The target is a phage protein, and the stretch used here may be only one domain of it. It is largely helical, with a loop at V50–A53 and a short tail, S95–E98, at its end.

Target sequence: MTDYEDDQLKEENARNQRDMAQREIDDIRFVMSSEQGRRVVWSVLEKGRVFSAISPMDAMAMAFNEGQRNLALELFQRVMAHCPEQYLKMAKEASEQE

The site combines an oily surface with a charged rim. W42, L73, F76, M80, Y87 and L88 offer greasy or aromatic surface from the helices, and V50 and F51 add more from the loop. E46, E85, E96 and E98 supply negative charge. The binder is a nanobody, a single antibody domain that reaches its target mostly through three loops, CDR1, CDR2 and CDR3. Residues are numbered sequentially along each chain, not by an antibody scheme.

Starting binder sequence: QVQLQESGGGSVQAGGSLRLSCVASGSSFDIMIMDWYRQAPGKQRELVAGILRSRITFYGDFVKGRFTISRDNAKNTVYLQMDSLKPEDTAVYYCAALQRIPGSKFKLYWGHGTQVTVSS

Co-folded model of the target and the binder:
């Protein structure tokens, strides 16, 4: 086994990981770039109760709602990590709707 | 109907610390998220930190553990503890808040900003 072949594999793997990470960034920015995309994201965040107070409920409802909440929080964290200005647009659009 | 007032800004030497506060007053029920943004001259506004009513937090990449956000829900107040300050942190810091109101509606509010200046 040669050190040259190991280094080439490590470089290829690192490049692939950077490409996948950049694609994830590009995708969330694409979704958030239009009002339609922002409305879809907002609806998911509302269903996951990201912007709602936690209310008392029985044990079965708590487990189900925690799962929905965690999934929606992952989406929200992607938005805030990569396009927080689009979150501000999304929040403003939600504020203007009757 | 919600007013946001920042305080705690000022001048400090590099390596120092500051604690910002933002108080939401008026009809300040159901403030679901409170955020800090900053803007330096000639630069785009950027997220510093945010905290949900449930106390889940998120930070901008540049923070790298130097800042800590917290909130007191009873006082509708958010705090930003800023440690290990660098000259690059010099900016106006703005508080923002998202309020849930009846009818599944929301309102977004901004404070006036507080200046933070870090000298080397």

In the starting model, CDR1 and CDR2 cover F51, L73, F76 and M80, while CDR3 reaches W42, F51 and the tail. Every structure and every verdict below comes from a prediction model's view of the interface; nothing has been measured in the lab. Each step is compared with the reference, meaning the best design so far, which at first is the starting binder.

The first step is L52I+L108F. L52, in CDR2, rests against the target's V50 and F51. L108, in CDR3, makes a backbone hydrogen bond to S95. In the L52I+L108F variant, recognition of the target is predicted to be poorer than in the reference, which stays unchanged. The model no longer places either new side chain with confidence. Isoleucine is as oily as leucine but branches closer to the backbone, so shape may matter here, though the two edits cannot be separated.

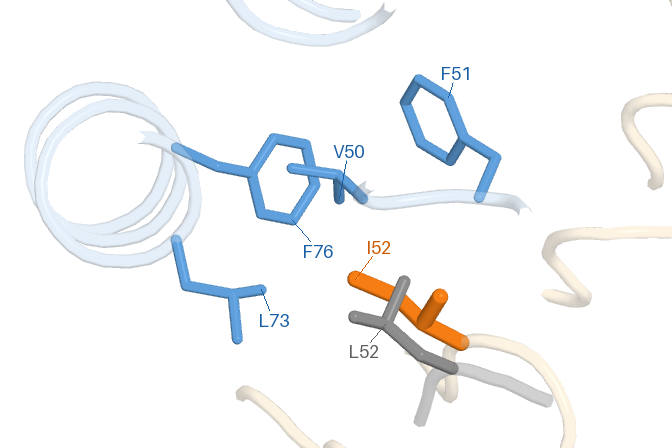
L52I in CDR2, with the old side chain in gray, the new one in orange and the target's V50, F51, L73 and F76 in blue. Each close-up shows one of several predicted models, with close polar atoms joined by dashes; some don't hold up in repeat predictions, and the text doesn't count them.

The next step is the single edit M32G. M32 sits in CDR1, its long side chain against the target's F51 and S52. Versus the reference, M32G is predicted to bind better, and it becomes the new reference. G32 keeps only a faint contact with F51, but L52 now also reaches F76, F58 reaches Q77, and R100 reaches F51. The backbone hydrogen bond from F106 to S95 disappears. A plausible reading is that removing a bulky side chain lets its neighbors settle closer.

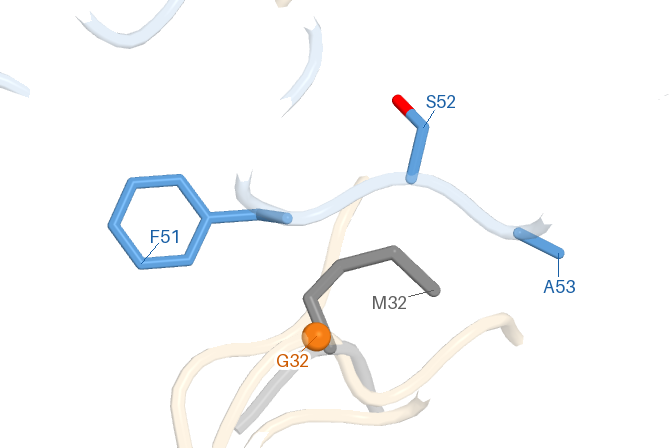
M32G in CDR1, near the target's F51, S52 and A53.

Now S104H+K105R, both in CDR3. S104 has no lasting contact with the target, and K105 only brushes E98. The interaction between the target and the S104H+K105R variant is predicted to be essentially unaffected, so the reference stays. H104 grazes E46, while R105 finds no stable partner. Trading one weak contact for another fits a flat result.

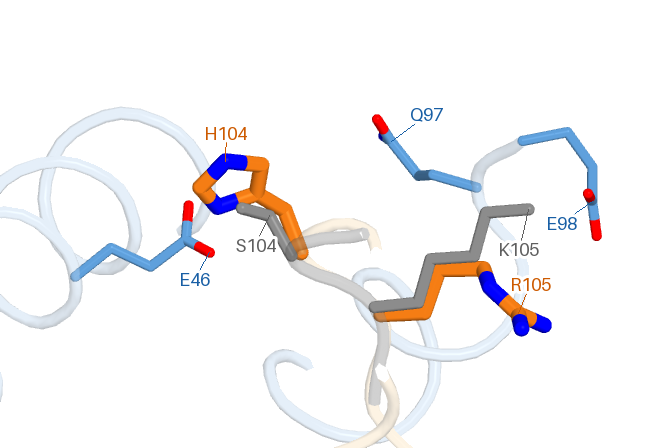
S104H and K105R in CDR3, near the target's E46, Q97 and E98.

F58Y+K105R follows. F58, in CDR2, lies against the target's F76, Q77 and M80; K105 is still the residue brushing E98. For binding to the target, F58Y+K105R is predicted to be harmful, and the reference is kept. Y58 holds F76 and M80 but loses Q77, even as R105 gains a salt bridge with E98. Tyrosine's added hydroxyl may be poorly suited to this oily spot, and the new charge pairing does not make up the difference.

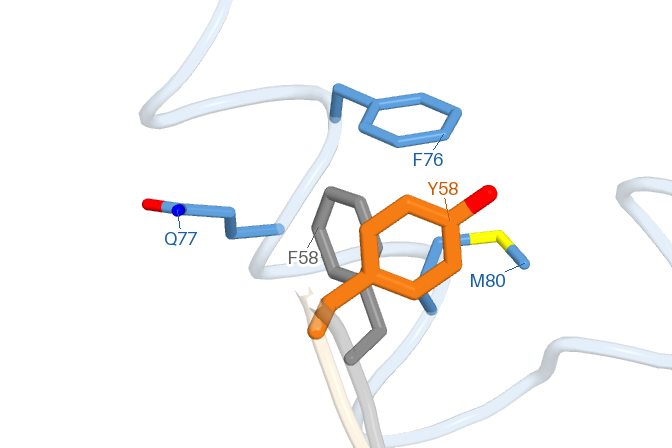
F58Y in CDR2, near the target's F76, Q77 and M80.

The next step pairs I56T with K105R. I56, in CDR2, sits on the target's L73, and K105 is as before. In the I56T+K105R variant, recognition of the target is predicted to improve over the reference, and both edits are carried forward. Yet T56 only lightly meets L73 and Q77, and R105 touches E98 no more firmly than lysine did. The contacts do not explain the gain, nor do they show which edit provides it.

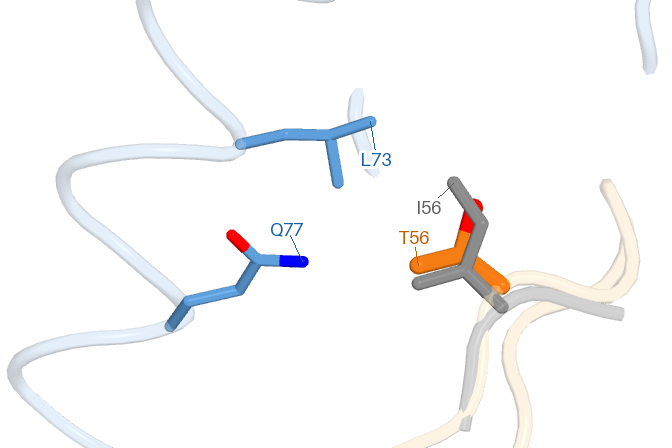
I56T in CDR2, near the target's L73 and Q77.

G32Y returns to CDR1, where G32 has just its faint contact with the target's F51. Versus the reference, G32Y is predicted to bind far worse, so glycine stays. The model loses confidence in where Y32 sits. Since this edit stands alone, the large drop belongs to it, and the likely cause is bulk: tyrosine is much larger than the space glycine leaves.

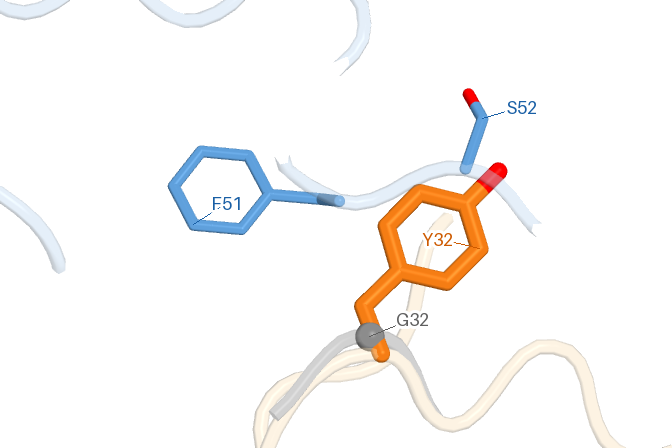
G32Y in CDR1, near the target's F51 and S52.

F58Q+S104G comes next. F58 covers the target's F76, Q77 and M80, and S104 lightly meets E46. The interaction between the target and the F58Q+S104G variant is predicted to suffer badly, and the reference stands. Neither new residue is placed with confidence. Glutamine is polar and lacks an aromatic ring, a likely poor match for F76 and M80, although S104G may contribute.

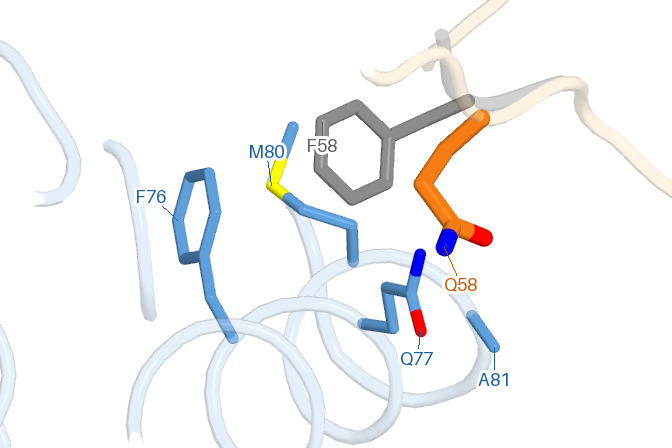
F58Q in CDR2, laid onto the earlier design's pose near the target's F76, Q77, M80 and A81.

Then three edits at once: L52W+S104D+F106Q. L52 touches the target's V50, F51 and F76; S104 lightly meets E46; F106, in CDR3, presses on W42, E46 and F51 and makes a backbone hydrogen bond to S95. For binding to the target, L52W+S104D+F106Q is predicted to be strongly harmful, and none of it is kept. All three positions lose a confident placement. Possible faults include tryptophan's size, aspartate's negative charge near E46 and the loss of an aromatic ring at 106, but the blame cannot be divided.

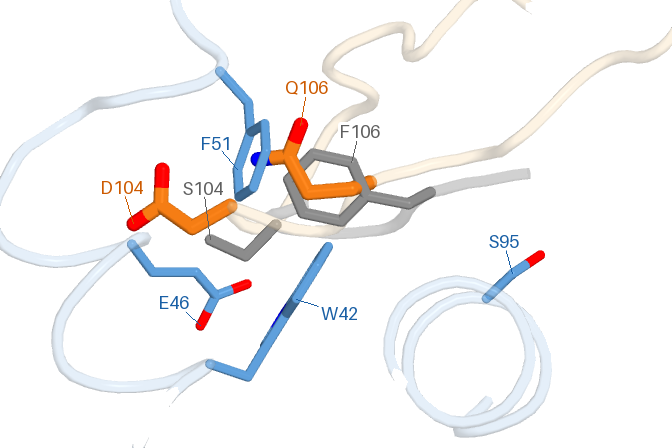
S104D and F106Q in CDR3, near the target's W42, E46, F51 and S95.

L98R is a single edit in CDR3. L98 nestles against the target's W42 and F51. In the L98R variant, recognition of the target is predicted to be far poorer than in the reference, so leucine remains. R98 has no dependable position in the model. A charged side chain is costly to bury among greasy neighbors, which probably accounts for the fall.

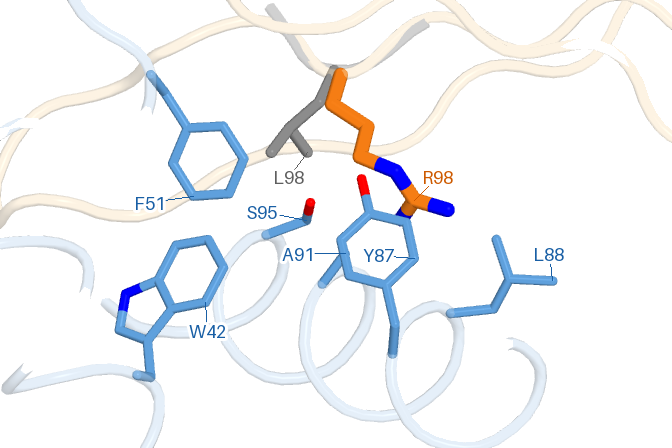
L98R in CDR3, laid onto the earlier design's pose near the target's W42, F51, Y87, L88, A91 and S95.

F106Y tests a close relative of phenylalanine. F106 covers the target's W42, E46 and F51, with its backbone bonded to S95. Versus the reference, F106Y is predicted to bind about equally well, and the reference does not change. Y106 keeps W42 and E46 and gains a hydrogen bond to E46, but loses F51 and the S95 bond. The gains and losses plausibly cancel.

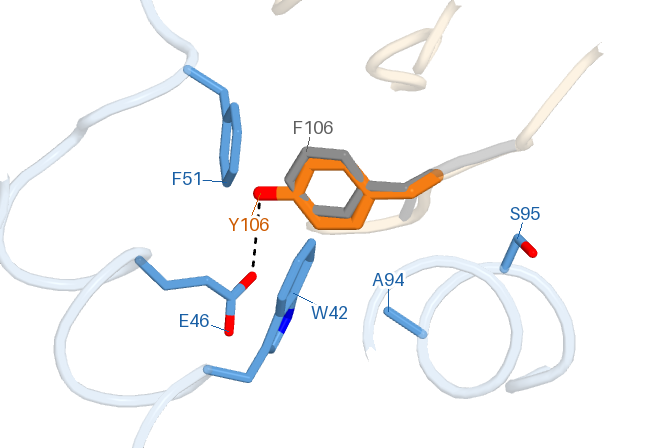
F106Y in CDR3, near the target's W42, E46, F51, A94 and S95.

I33A+L52F spans two loops. I33, in CDR1, rests on the target's F51 and F76; L52, in CDR2, touches V50, F51 and F76. The interaction between the target and the I33A+L52F variant is predicted to benefit, and both edits join the reference. A33 just grazes Y87, while F52 holds all of leucine's contacts and adds L73. D35 gains a hydrogen bond to Y87 and S54 gains bonds to V50, though R45 loses its salt bridge with E85. Perhaps the smaller alanine makes room for the larger ring, but the pair was not split.

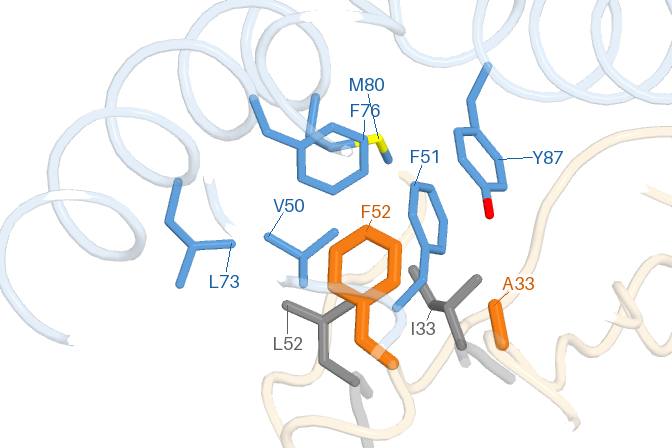
I33A in CDR1 and L52F in CDR2, near the target's V50, F51, L73, F76, M80 and Y87.

R53V+S54G+Y59F changes three CDR2 residues. R53 lies against the target's S52 and A53, S54 hydrogen-bonds to V50 and S52, and Y59 grazes M80. For binding to the target, R53V+S54G+Y59F is predicted to be beneficial, and all three edits are adopted. V53 and F59 keep their predecessors' contacts, while G54 loses its own. Elsewhere, S104 gains a hydrogen bond to E46 and D35 loses the one to Y87. Uncharged valine may suit A53 better than arginine, but the contacts do not settle the matter.

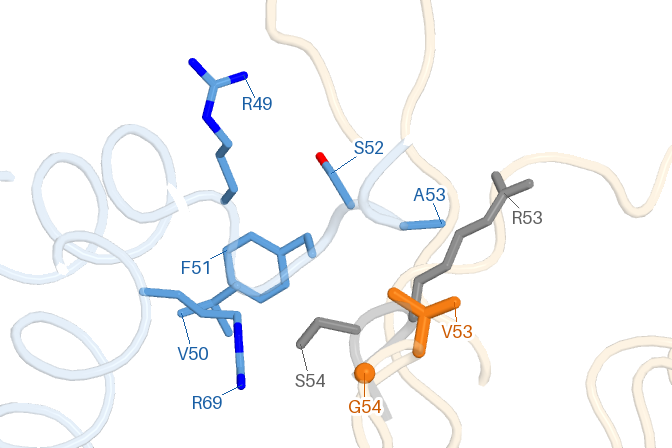
R53V and S54G in CDR2, near the target's R49, V50, F51, S52, A53 and R69.

F52L+F106Y+K107R puts leucine back at 52. F52 covers the target's V50, F51, L73 and F76. F106 meets W42, E46, F51 and S95 and pairs backbone to backbone with E96, while K107 brushes S95 and E96. In the F52L+F106Y+K107R variant, recognition of the target is predicted to be poorer than in the reference, which stays. L52 loses L73; Y106 bonds to E46 but gives up F51 and the E96 pairing; R107 only brushes S95. Leucine's smaller surface is one likely factor among three edits.

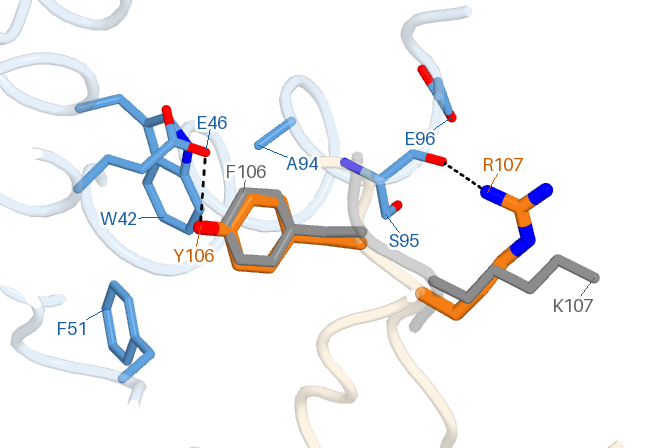
F106Y and K107R in CDR3, near the target's W42, E46, F51, A94, S95 and E96.

R105Y+L108F works at the target's tail. R105 now forms a salt bridge with E96, and L108 sits against K92 while its backbone pairs with that of E96. Versus the reference, R105Y+L108F is predicted to bind worse, and it is set aside. Y105 moves to Q97, and F108 shifts to L88 and A91. Losing a positive charge beside an acidic tail is a reasonable explanation, with L108F a possible accomplice.

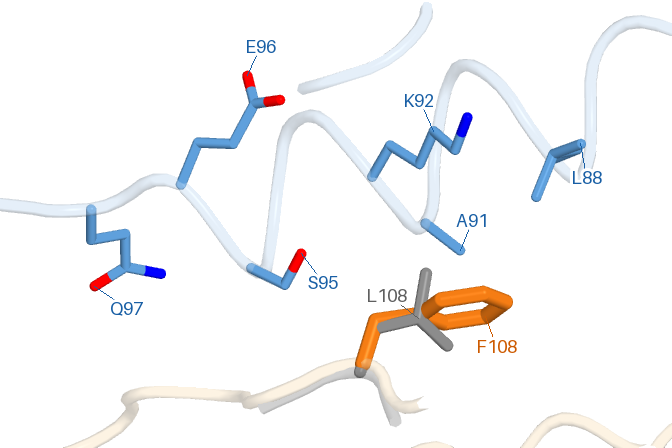
L108F in CDR3, near the target's L88, A91, K92, S95, E96 and Q97.

R100Y+F106V stays in CDR3. R100 touches the target's F51 and S52 and hydrogen-bonds to S52; F106 has the contacts just described. The interaction between the target and the R100Y+F106V variant is predicted to suffer, so the reference holds. Y100 keeps only F51. V106 keeps W42 and S95 and adds A94, but misses E46, F51 and the E96 pairing. Valine is smaller and has no ring, which may leave the spot underfilled.

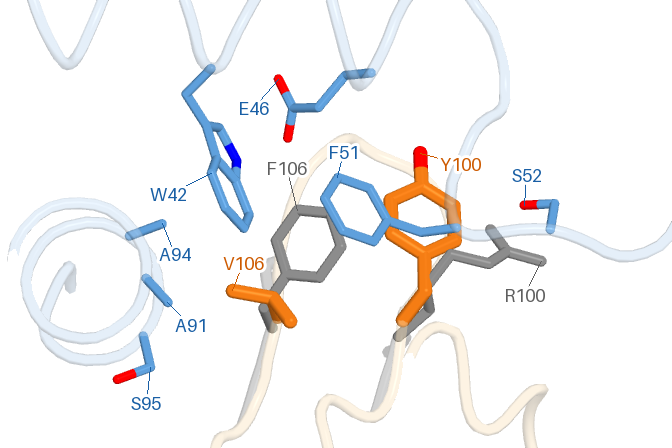
R100Y and F106V in CDR3, near the target's W42, E46, F51, S52, A91, A94 and S95.

S104N+Y109W alters two more CDR3 residues. S104 hydrogen-bonds to the target's E46, and Y109 rests against E98. For binding to the target, S104N+Y109W is predicted to be nearly inconsequential, and the reference is retained. N104 merely grazes E46 and W109 has no lasting contact. The two lost contacts may therefore contribute little.

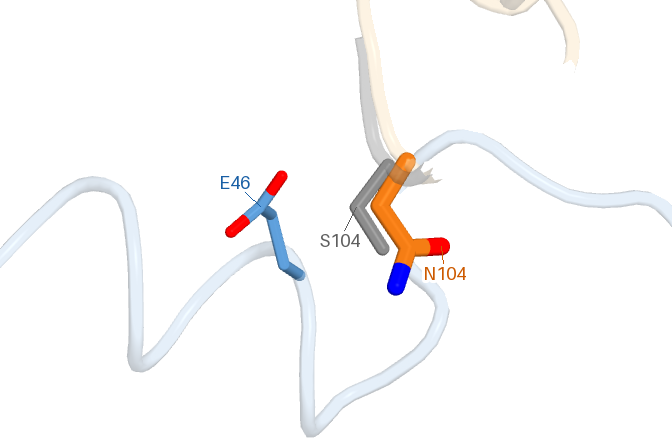
S104N in CDR3, near the target's E46.

F52G+R100Y+I101F combines CDR2 and CDR3. F52 covers the target's V50, F51, L73 and F76, R100 holds F51 and S52, and I101 has no lasting contact. In the F52G+R100Y+I101F variant, recognition of the target is predicted to be far poorer than in the reference, and nothing is carried forward. None of the three is placed with confidence. Glycine has no side chain to cover the oily patch, a likely major loss, though the edits came together.

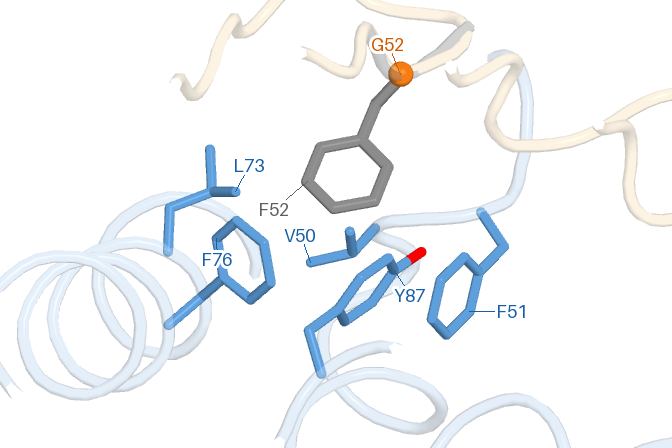
F52G in CDR2, laid onto the earlier design's pose near the target's V50, F51, L73, F76 and Y87.

The overall best is therefore the reference set by R53V+S54G+Y59F, which also carries M32G, I56T, K105R, I33A and L52F. It is predicted to bind far better than the starting design, with a confidently modelled interface.

Final binder sequence: QVQLQESGGGSVQAGGSLRLSCVASGSSFDIGAMDWYRQAPGKQRELVAGIFVGRTTFFGDFVKGRFTISRDNAKNTVYLQMDSLKPEDTAVYYCAALQRIPGSRFKLYWGHGTQVTVSS

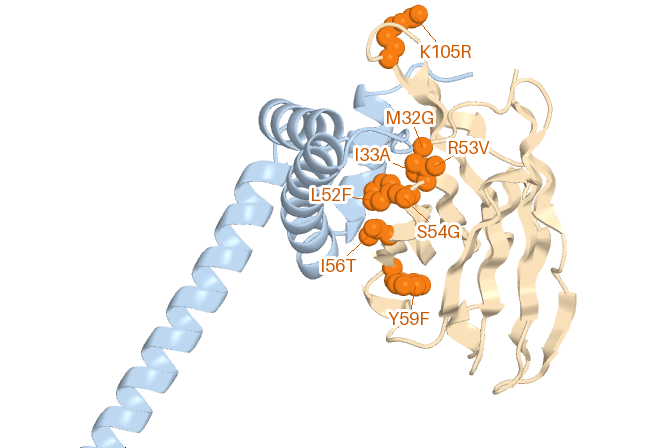
The whole final complex, with the target in pale blue, the binder in pale orange and the side chains that differ from the start as orange spheres.

What does this target want from a binder? The predictions favor oily side chains over its greasy surface. Position 98 needs leucine or something similarly apolar, since arginine alone is predicted to be ruinous. Position 52 favors phenylalanine, and the sets carrying isoleucine, leucine, tryptophan or glycine there all fall short. Position 58 favors phenylalanine over tyrosine and especially glutamine. Position 106 favors an aromatic ring: tyrosine alone matches phenylalanine, while sets with valine or glutamine lose. Apart from 98 and 106, these comparisons involve companion edits, so they are leanings, not proofs.

Position 32 is the clearest call for smallness, as glycine beats methionine and tyrosine is far worse, each tested alone. Alanine at 33 appears only in a winning pair.

Near the acidic tail, a positive charge at 105 looks sensible, but a salt bridge there does not rescue a poor set. Keeping R100 and L108 is prudent, because every set that replaces either is predicted to lose. Position 104 seems forgiving, with histidine and asparagine each appearing in sets that hold level. Above all, the predictions warn against placing charge or polarity in the oily center, bulk at 32, or too little side chain at 52.